Substitutions in a minibinder against eIF5A

The target is eukaryotic translation initiation factor 5A (eIF5A) from Symbiodiniaceae.

Target sequence: MQRNLDNEMDFERTDAGASQTYQQQAGTIKKGSYVMLKGHPCKIMEVTTFSPGKHGHAKAHMVGLDIFTGKKYEETSQTSHNMDVPVVTKTEYPLMNLNADTGAVSLLRDNGELKIDLNLPAAPAGKPTEDDAKLQADILRAFAKDLLITLNVIAACGMEKVISFSATD

Starting binder sequence: QRFVFGRFDRESVRESRQELRRLRRRIRELRQQLEQSGNNWRGRRELRRRLEALVERYRRLRQ

Computed backbone of the complex, before any changes:
Amino acid sequence: MQRNLDNEMDFERTDAGASQTYQQQAGTIKKGSYVMLKGHPCKIMEVTTFSPGKHGHAKAHMVGLDIFTGKKYEETSQTSHNMDVPVVTKTEYPLMNLNADTGAVSLLRDNGELKIDLNLPAAPAGKPTEDDAKLQADILRAFAKDLLITLNVIAACGMEKVISFSATD
Amino acid sequence: QRFVFGRFDRESVRESRQELRRLRRRIRELRQQLEQSGNNWRGRRELRRRLEALVERYRRLRQ
């Protein structure tokens, strides 16, 4: 099930998404940072560095959660090897309108244009995380109270997701 | 005698929030009218101009 440490080269990262990434040595990756794991943009939850006695080269075992799906990914790399790191942005938008049936939101950009290409995180194909469902319900409740709402949106690798909000009476 | 700074601050914040909600409602209404305007390009241009003005007022009031 788990591959041998000697098969580390089988974990070579794909370059398919590299246009929105930059490189960083695996040995410098820390908990809480972002790394492409198995081609997925992940937030690192754990890093364990070790030296296999037979080889002498230090390796890092990384465990992360996909920013968008929450799925866990793991990868082991020599600490001297480069890994792709996604460019991650977080933006706050005032919520101007919400369609309760579809989850579609209208967000106010800094330049005065409305952003209309995003929906609240809902159950994709019948697999919602509990956090996504709770977030959607909380936003809907705040909207029904006519509160002033700001959505926090994370973006990476051409994908976006509402990850939190604030509301004021 | 003490000043009523707290009262003025709460009333000013409340008034600003009320105005923001009013602007948001008007923005929604104009967007709906724009979506329903069809091919009346002159009417659509006027609606867009009004929408832009309301959005700018909203942005400034939020700071």

All structures and effects on binding described here are computed predictions, not laboratory measurements.

Step 1. Q: The starting design is the first parent, meaning the best design so far. Its Val55, in helix 2, rests against the target's Gly112. What does asparagine in place of Val55 do? A: Predicted affinity falls sharply, and the parent stays. No reliable bound arrangement emerges, possibly because a polar amide is costly to bury where valine sits.

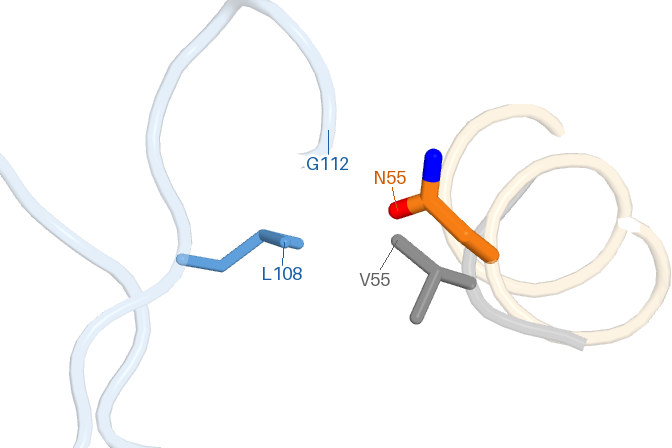
Asparagine (orange) in place of Val55 (gray), overlaid on the parent's pose, with target Leu108 and Gly112 in blue. Throughout, dashed lines are the polar contacts of just the one model drawn; the text counts only contacts that most of the models share.

Step 2. Q: Binder Arg17, in helix 1, lies against the target's Leu148. How does glutamine in place of Arg17 fare? A: Predicted affinity falls, so arginine remains. Glutamine still reaches Leu148, but its shorter chain may cover it less well, or the lost charge may matter.

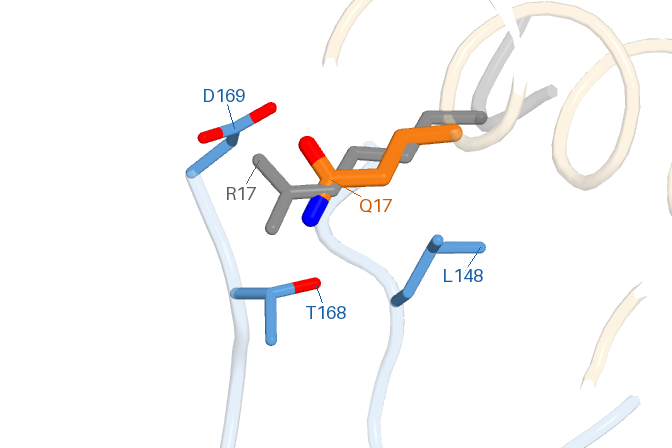
Glutamine in place of Arg17, with target Leu148, Thr168 and Asp169.

Step 3. Q: Arg24, in binder helix 1, touches target Met96, forms a salt bridge with Asp146 and hydrogen-bonds to the backbone of Asp146 and Leu147. What follows from glutamine in place of Arg24? A: Predicted affinity falls steeply, and the substitution is dropped. The binder has no dependable placement, probably because a shorter, neutral side chain cannot sustain that polar network.

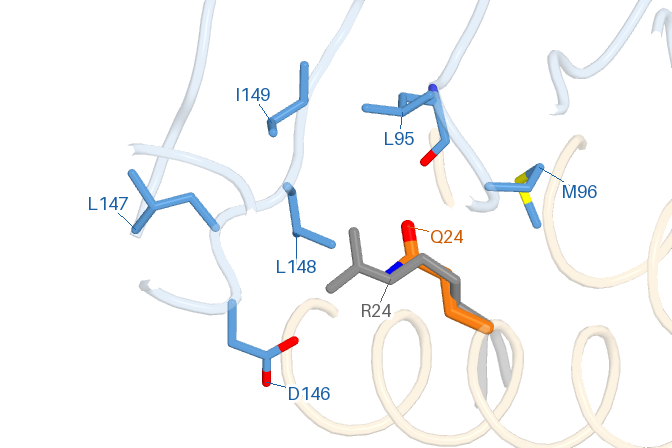
Glutamine in place of Arg24, with target Met96, Asp146 and Leu147.

Step 4. Q: Binder Arg17 meets target Leu148, while binder Arg24 engages target Met96, Asp146 and Leu147. What about tyrosine in place of both arginines? A: There is a large fall in predicted affinity, and neither is kept. The modelled complex is uncertain. Losing the Arg24 salt bridge is a plausible cause, though the two substitutions cannot be separated.

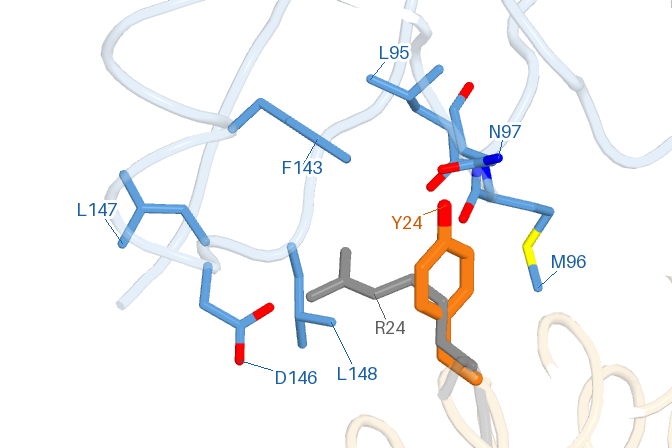
Tyrosine in place of Arg24, overlaid on the parent's pose, with target Met96, Asp146 and Leu147.

Step 5. Q: Tyr58, in binder helix 2, sits against the target's Pro94, Met96 and Leu108. What happens with leucine in place of Tyr58? A: Predicted affinity falls far below the parent's, and tyrosine stays. No trustworthy pose is found. Leucine is hydrophobic like this patch, so the missing feature may be the broad, flat ring.

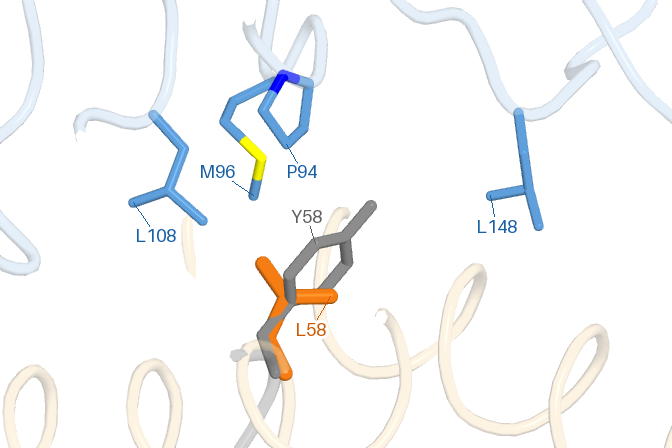
Leucine in place of Tyr58, overlaid on the parent's pose, with target Pro94, Met96 and Leu108.

Step 6. Q: Against the same three target residues, how does valine in place of Tyr58 do? A: Predicted affinity falls heavily, leaving the parent as it is. Again the binder cannot be placed reliably. Valine is probably too short to span the patch, and its β-branched shape suits helices poorly.

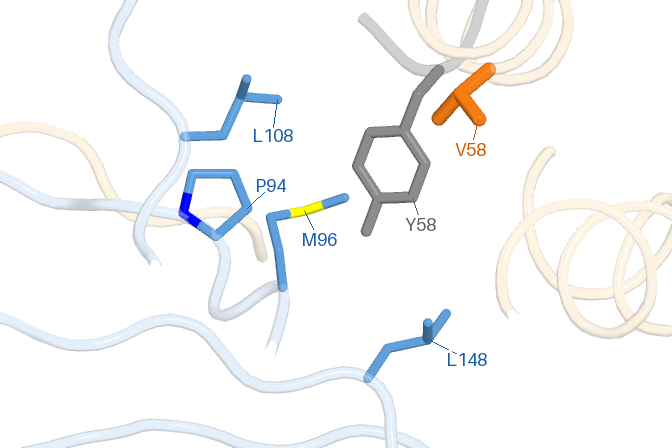
Valine in place of Tyr58, overlaid on the parent's pose, with target Pro94, Met96 and Leu108.

Step 7. Q: Binder Arg17 touches target Leu148. Arg59, in binder helix 2, touches target Gly112 and hydrogen-bonds to the backbone of Asp110. What comes of leucine in place of Arg17 with tyrosine in place of Arg59? A: Predicted affinity falls sharply, and both are discarded. Without a credible complex to inspect, the blame could lie with either or both.

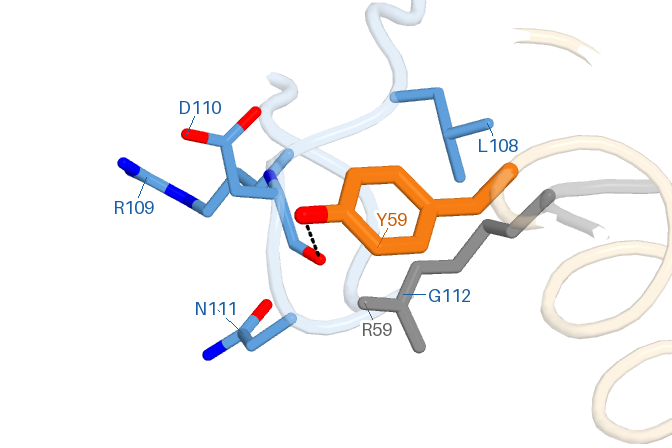
Tyrosine in place of Arg59, with target Leu108, Asp110 and Gly112.

Step 8. Q: Binder Arg59 contacts the target loop containing Asp110 and Gly112. What is the effect of leucine in place of Arg59? A: Predicted affinity rises, and this variant becomes the parent. Leu59 gives up the loop contacts and settles against Leu108 on a target strand. Burying these nonpolar surfaces likely outweighs the lost hydrogen bond.

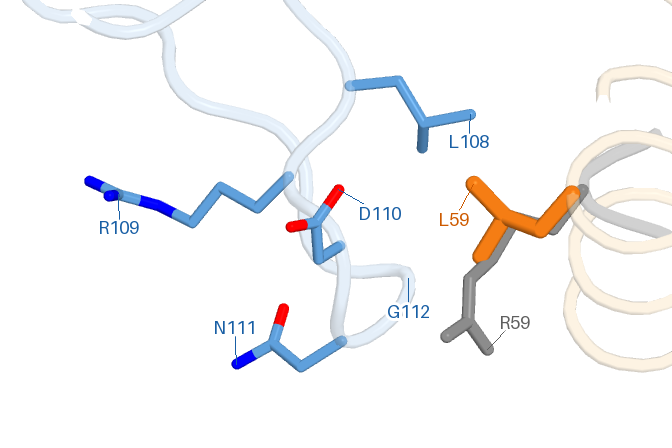
Leucine in place of Arg59, with target Leu108, Asp110 and Gly112.

Step 9. Q: Binder Leu59 now touches target Leu108. How does phenylalanine in place of Leu59 compare? A: Predicted affinity falls a long way, so leucine stays. The ring touches target Leu108 and Asp110, and binder Arg62 gains a hydrogen bond to target Thr150. These contacts do not explain the loss, though a rigid ring may fit poorly here, which would also agree with step 7.

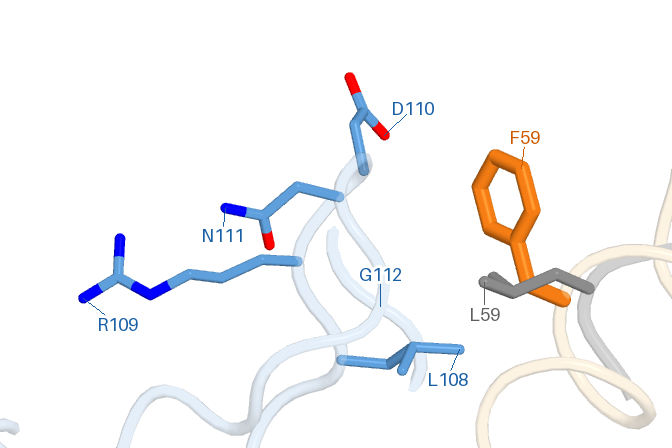
Phenylalanine in place of Leu59, with target Leu108 and Asp110.

Step 10. Q: Gln32, in binder helix 1, has no consistent contact with the target. What does asparagine in place of Gln32 do? A: Predicted affinity is about the same, and the parent is retained. Asn32 has no lasting target partner either. A hydrogen bond from binder Arg62 to target Thr150 appears, without evident benefit.

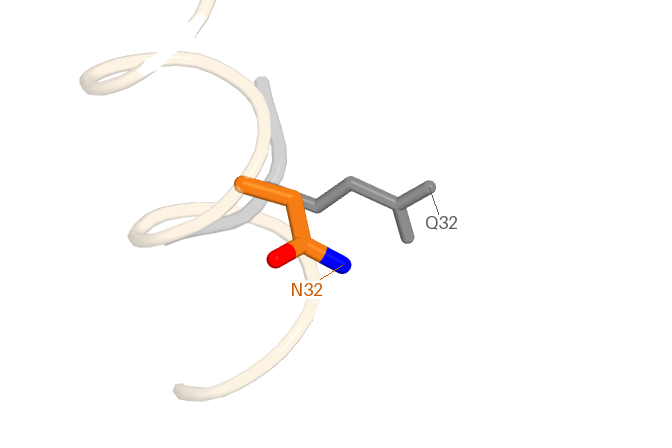
Asparagine in place of Gln32, with no target residue close enough to draw.

Step 11. Q: In binder helix 1, Ile27 touches target Met96, while Arg28 hydrogen-bonds to that residue's backbone and lies against target Asn97 and Phe143. What results from phenylalanine in place of Ile27 plus lysine in place of Arg28? A: Predicted affinity falls greatly, and the pair is set aside. No convincing pose results. The ring might crowd Met96, but neither substitution is tested alone.

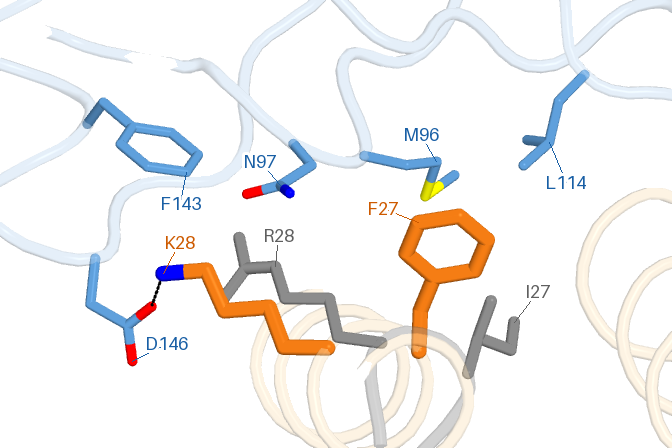
Phenylalanine in place of Ile27 and lysine in place of Arg28, with target Met96, Asn97 and Phe143.

Step 12. Q: Binder Arg28 reaches target Met96, Asn97 and Phe143. What happens with alanine in place of Arg28? A: Predicted affinity holds roughly level, and the parent keeps arginine. Ala28 touches only Asn97, while binder Arg24 picks up Phe143, perhaps offsetting what is lost.

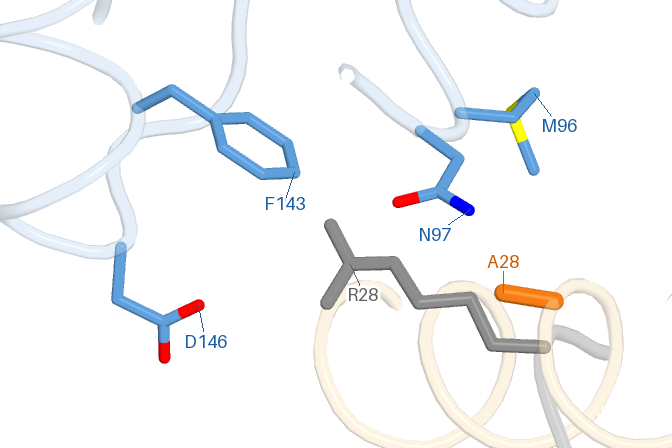
Alanine in place of Arg28, with target Met96, Asn97 and Phe143.

Step 13. Q: Leu20, in binder helix 1, rests on target Leu148, and binder Arg28 still meets target Met96, Asn97 and Phe143. How does methionine in place of Leu20 with aspartate in place of Arg28 fare? A: Predicted affinity falls steeply, and neither is carried forward. The bound arrangement is unreliable. Aspartate could repel the target's nearby Asp146 or weaken the binder's helix, but methionine may also contribute.

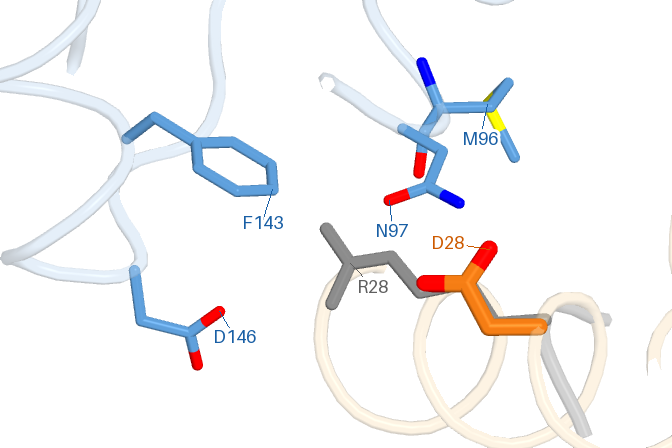
Aspartate in place of Arg28, overlaid on the parent's pose, with target Asn97, Phe143 and Asp146.

Step 14. Q: Arg31, in binder helix 1, touches target Leu114, and binder Val55 now touches target Leu108 and Gly112. What about leucine in place of Arg31 with phenylalanine in place of Val55? A: Predicted affinity rises, and both enter the parent. Leu31 keeps the Leu114 contact and Phe55 spans Leu108 and Leu114, suggesting a shared hydrophobic cluster. Elsewhere, binder Arg24 gains target Phe143, binder Arg62 hydrogen-bonds to target Thr150, and binder Arg28 moves its hydrogen bond from the target's Met96 backbone to Asn97. The credit belongs to the pair.

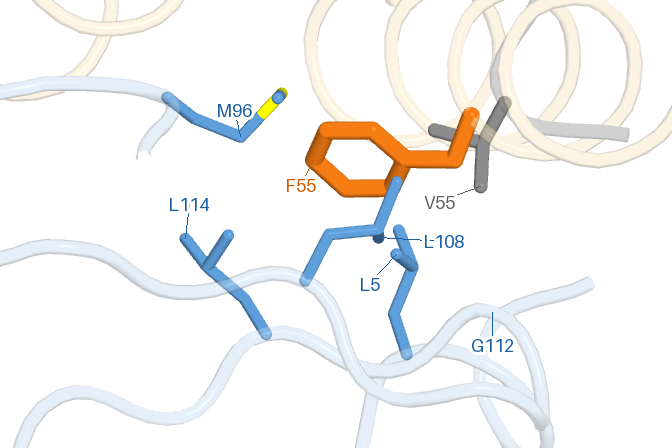
Phenylalanine in place of Val55, with target Leu108, Gly112 and Leu114.

Step 15. Q: Binder Tyr58 still covers target Pro94, Met96 and Leu108. What does phenylalanine in place of Tyr58 do? A: Predicted affinity is essentially unchanged, and tyrosine is retained. Phenylalanine makes the same contacts. Together with steps 5 and 6, this suggests that the ring matters and the hydroxyl is dispensable.

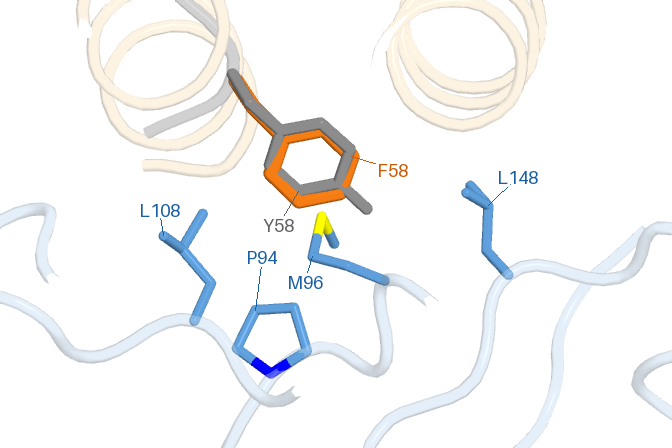
Phenylalanine in place of Tyr58, with target Pro94, Met96 and Leu108.

Step 16. Q: Glu29, in binder helix 1, makes no persistent target contact. What follows from serine in place of Glu29? A: Predicted affinity stays about where it is, and the parent stands. Serine does not engage the target either, which probably explains the indifference.

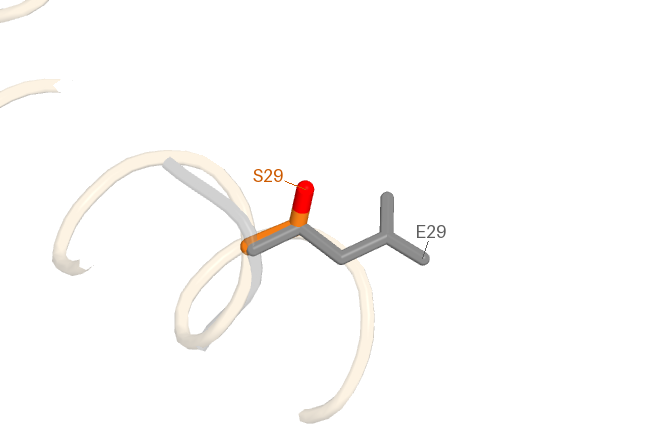
Serine in place of Glu29, with no target residue close enough to draw.

Step 17. Q: Binder Phe55 lies across target Leu108 and Leu114. How does isoleucine in place of Phe55 compare? A: Predicted affinity falls, so phenylalanine stays. Isoleucine touches both leucines and target Gly112, while binder Arg24 loses target Phe143. The ring probably covers the leucines more fully, even though isoleucine has an additional neighbour.

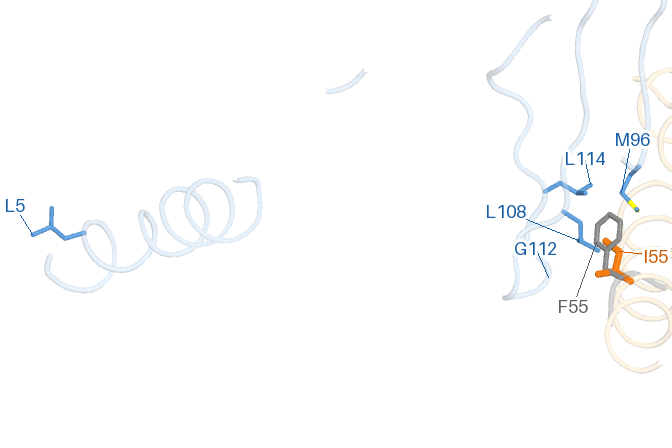
Isoleucine in place of Phe55, with target Leu108, Gly112 and Leu114.

Step 18. Q: In this parent, binder Arg28 hydrogen-bonds to target Asn97 and lies against both it and Phe143. What does alanine in place of Arg28 do here? A: Predicted affinity rises, and alanine is adopted. Ala28 touches Asn97, and binder Arg24 trades its hydrogen bonds to the target backbone at Asp146 and Leu147 for one at Met96. The smaller neighbour may let Arg24 settle more favorably. The same substitution is neutral in step 12, so its benefit appears to depend on Leu31, Phe55 or both.

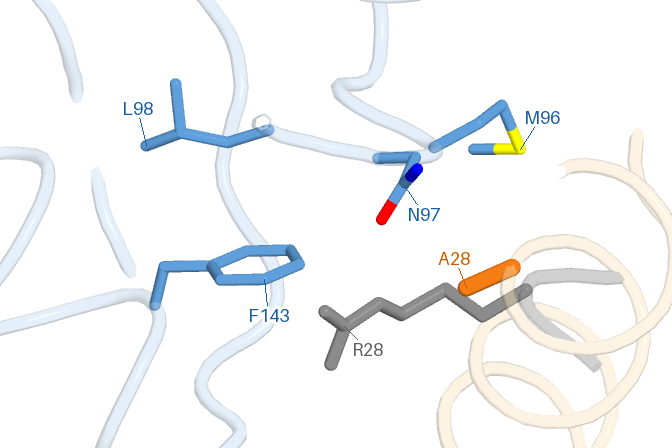
Alanine in place of Arg28, with target Met96, Asn97 and Phe143.

The best design overall carries alanine in place of Arg28, leucine in place of Arg31, phenylalanine in place of Val55 and leucine in place of Arg59. Its predicted affinity is far above the starting design's, and its interface is modelled with confidence.

Final binder sequence: QRFVFGRFDRESVRESRQELRRLRRRIAELLQQLEQSGNNWRGRRELRRRLEALFERYLRLRQ

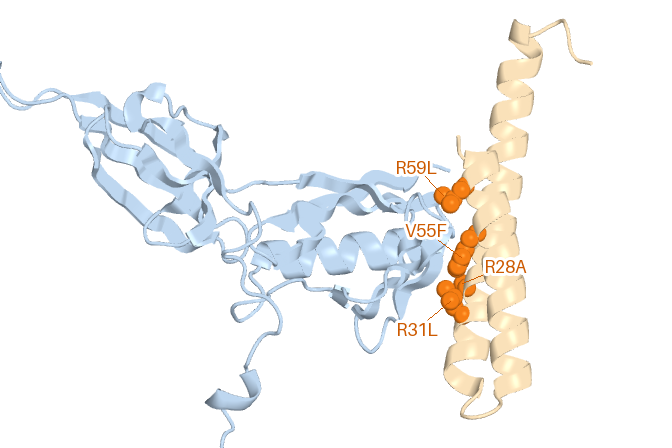
The whole final complex, with the target pale blue, the binder pale orange and side chains that differ from the start as orange spheres.

Against this target, the predictions favor a binder that covers the nonpolar strand residues Pro94, Met96, Leu108 and Leu114 with well-fitted hydrophobic side chains. On the binder, that means tyrosine or phenylalanine at 58, phenylalanine at 55 and leucine at 59. Ile27 and Leu31 complete this surface, although neither position is varied alone.

The predictions also favor keeping binder Arg24, which links target Met96, Phe143 and Asp146, with a small alanine nearby at 28 once the hydrophobic cluster is present. Beside target Leu148, arginine is preferred to glutamine at binder position 17. Binder Leu20 and Arg21 also touch Leu148, binder Arg25 forms a salt bridge with target Asp146, and binder Arg62 touches target Pro94, but their individual contributions are untested.

The binder substitutions to avoid, according to the predictions, are those that remove the charge at 24, replace the ring at 58 with a smaller aliphatic group, put asparagine at 55 or put an aromatic ring at 59.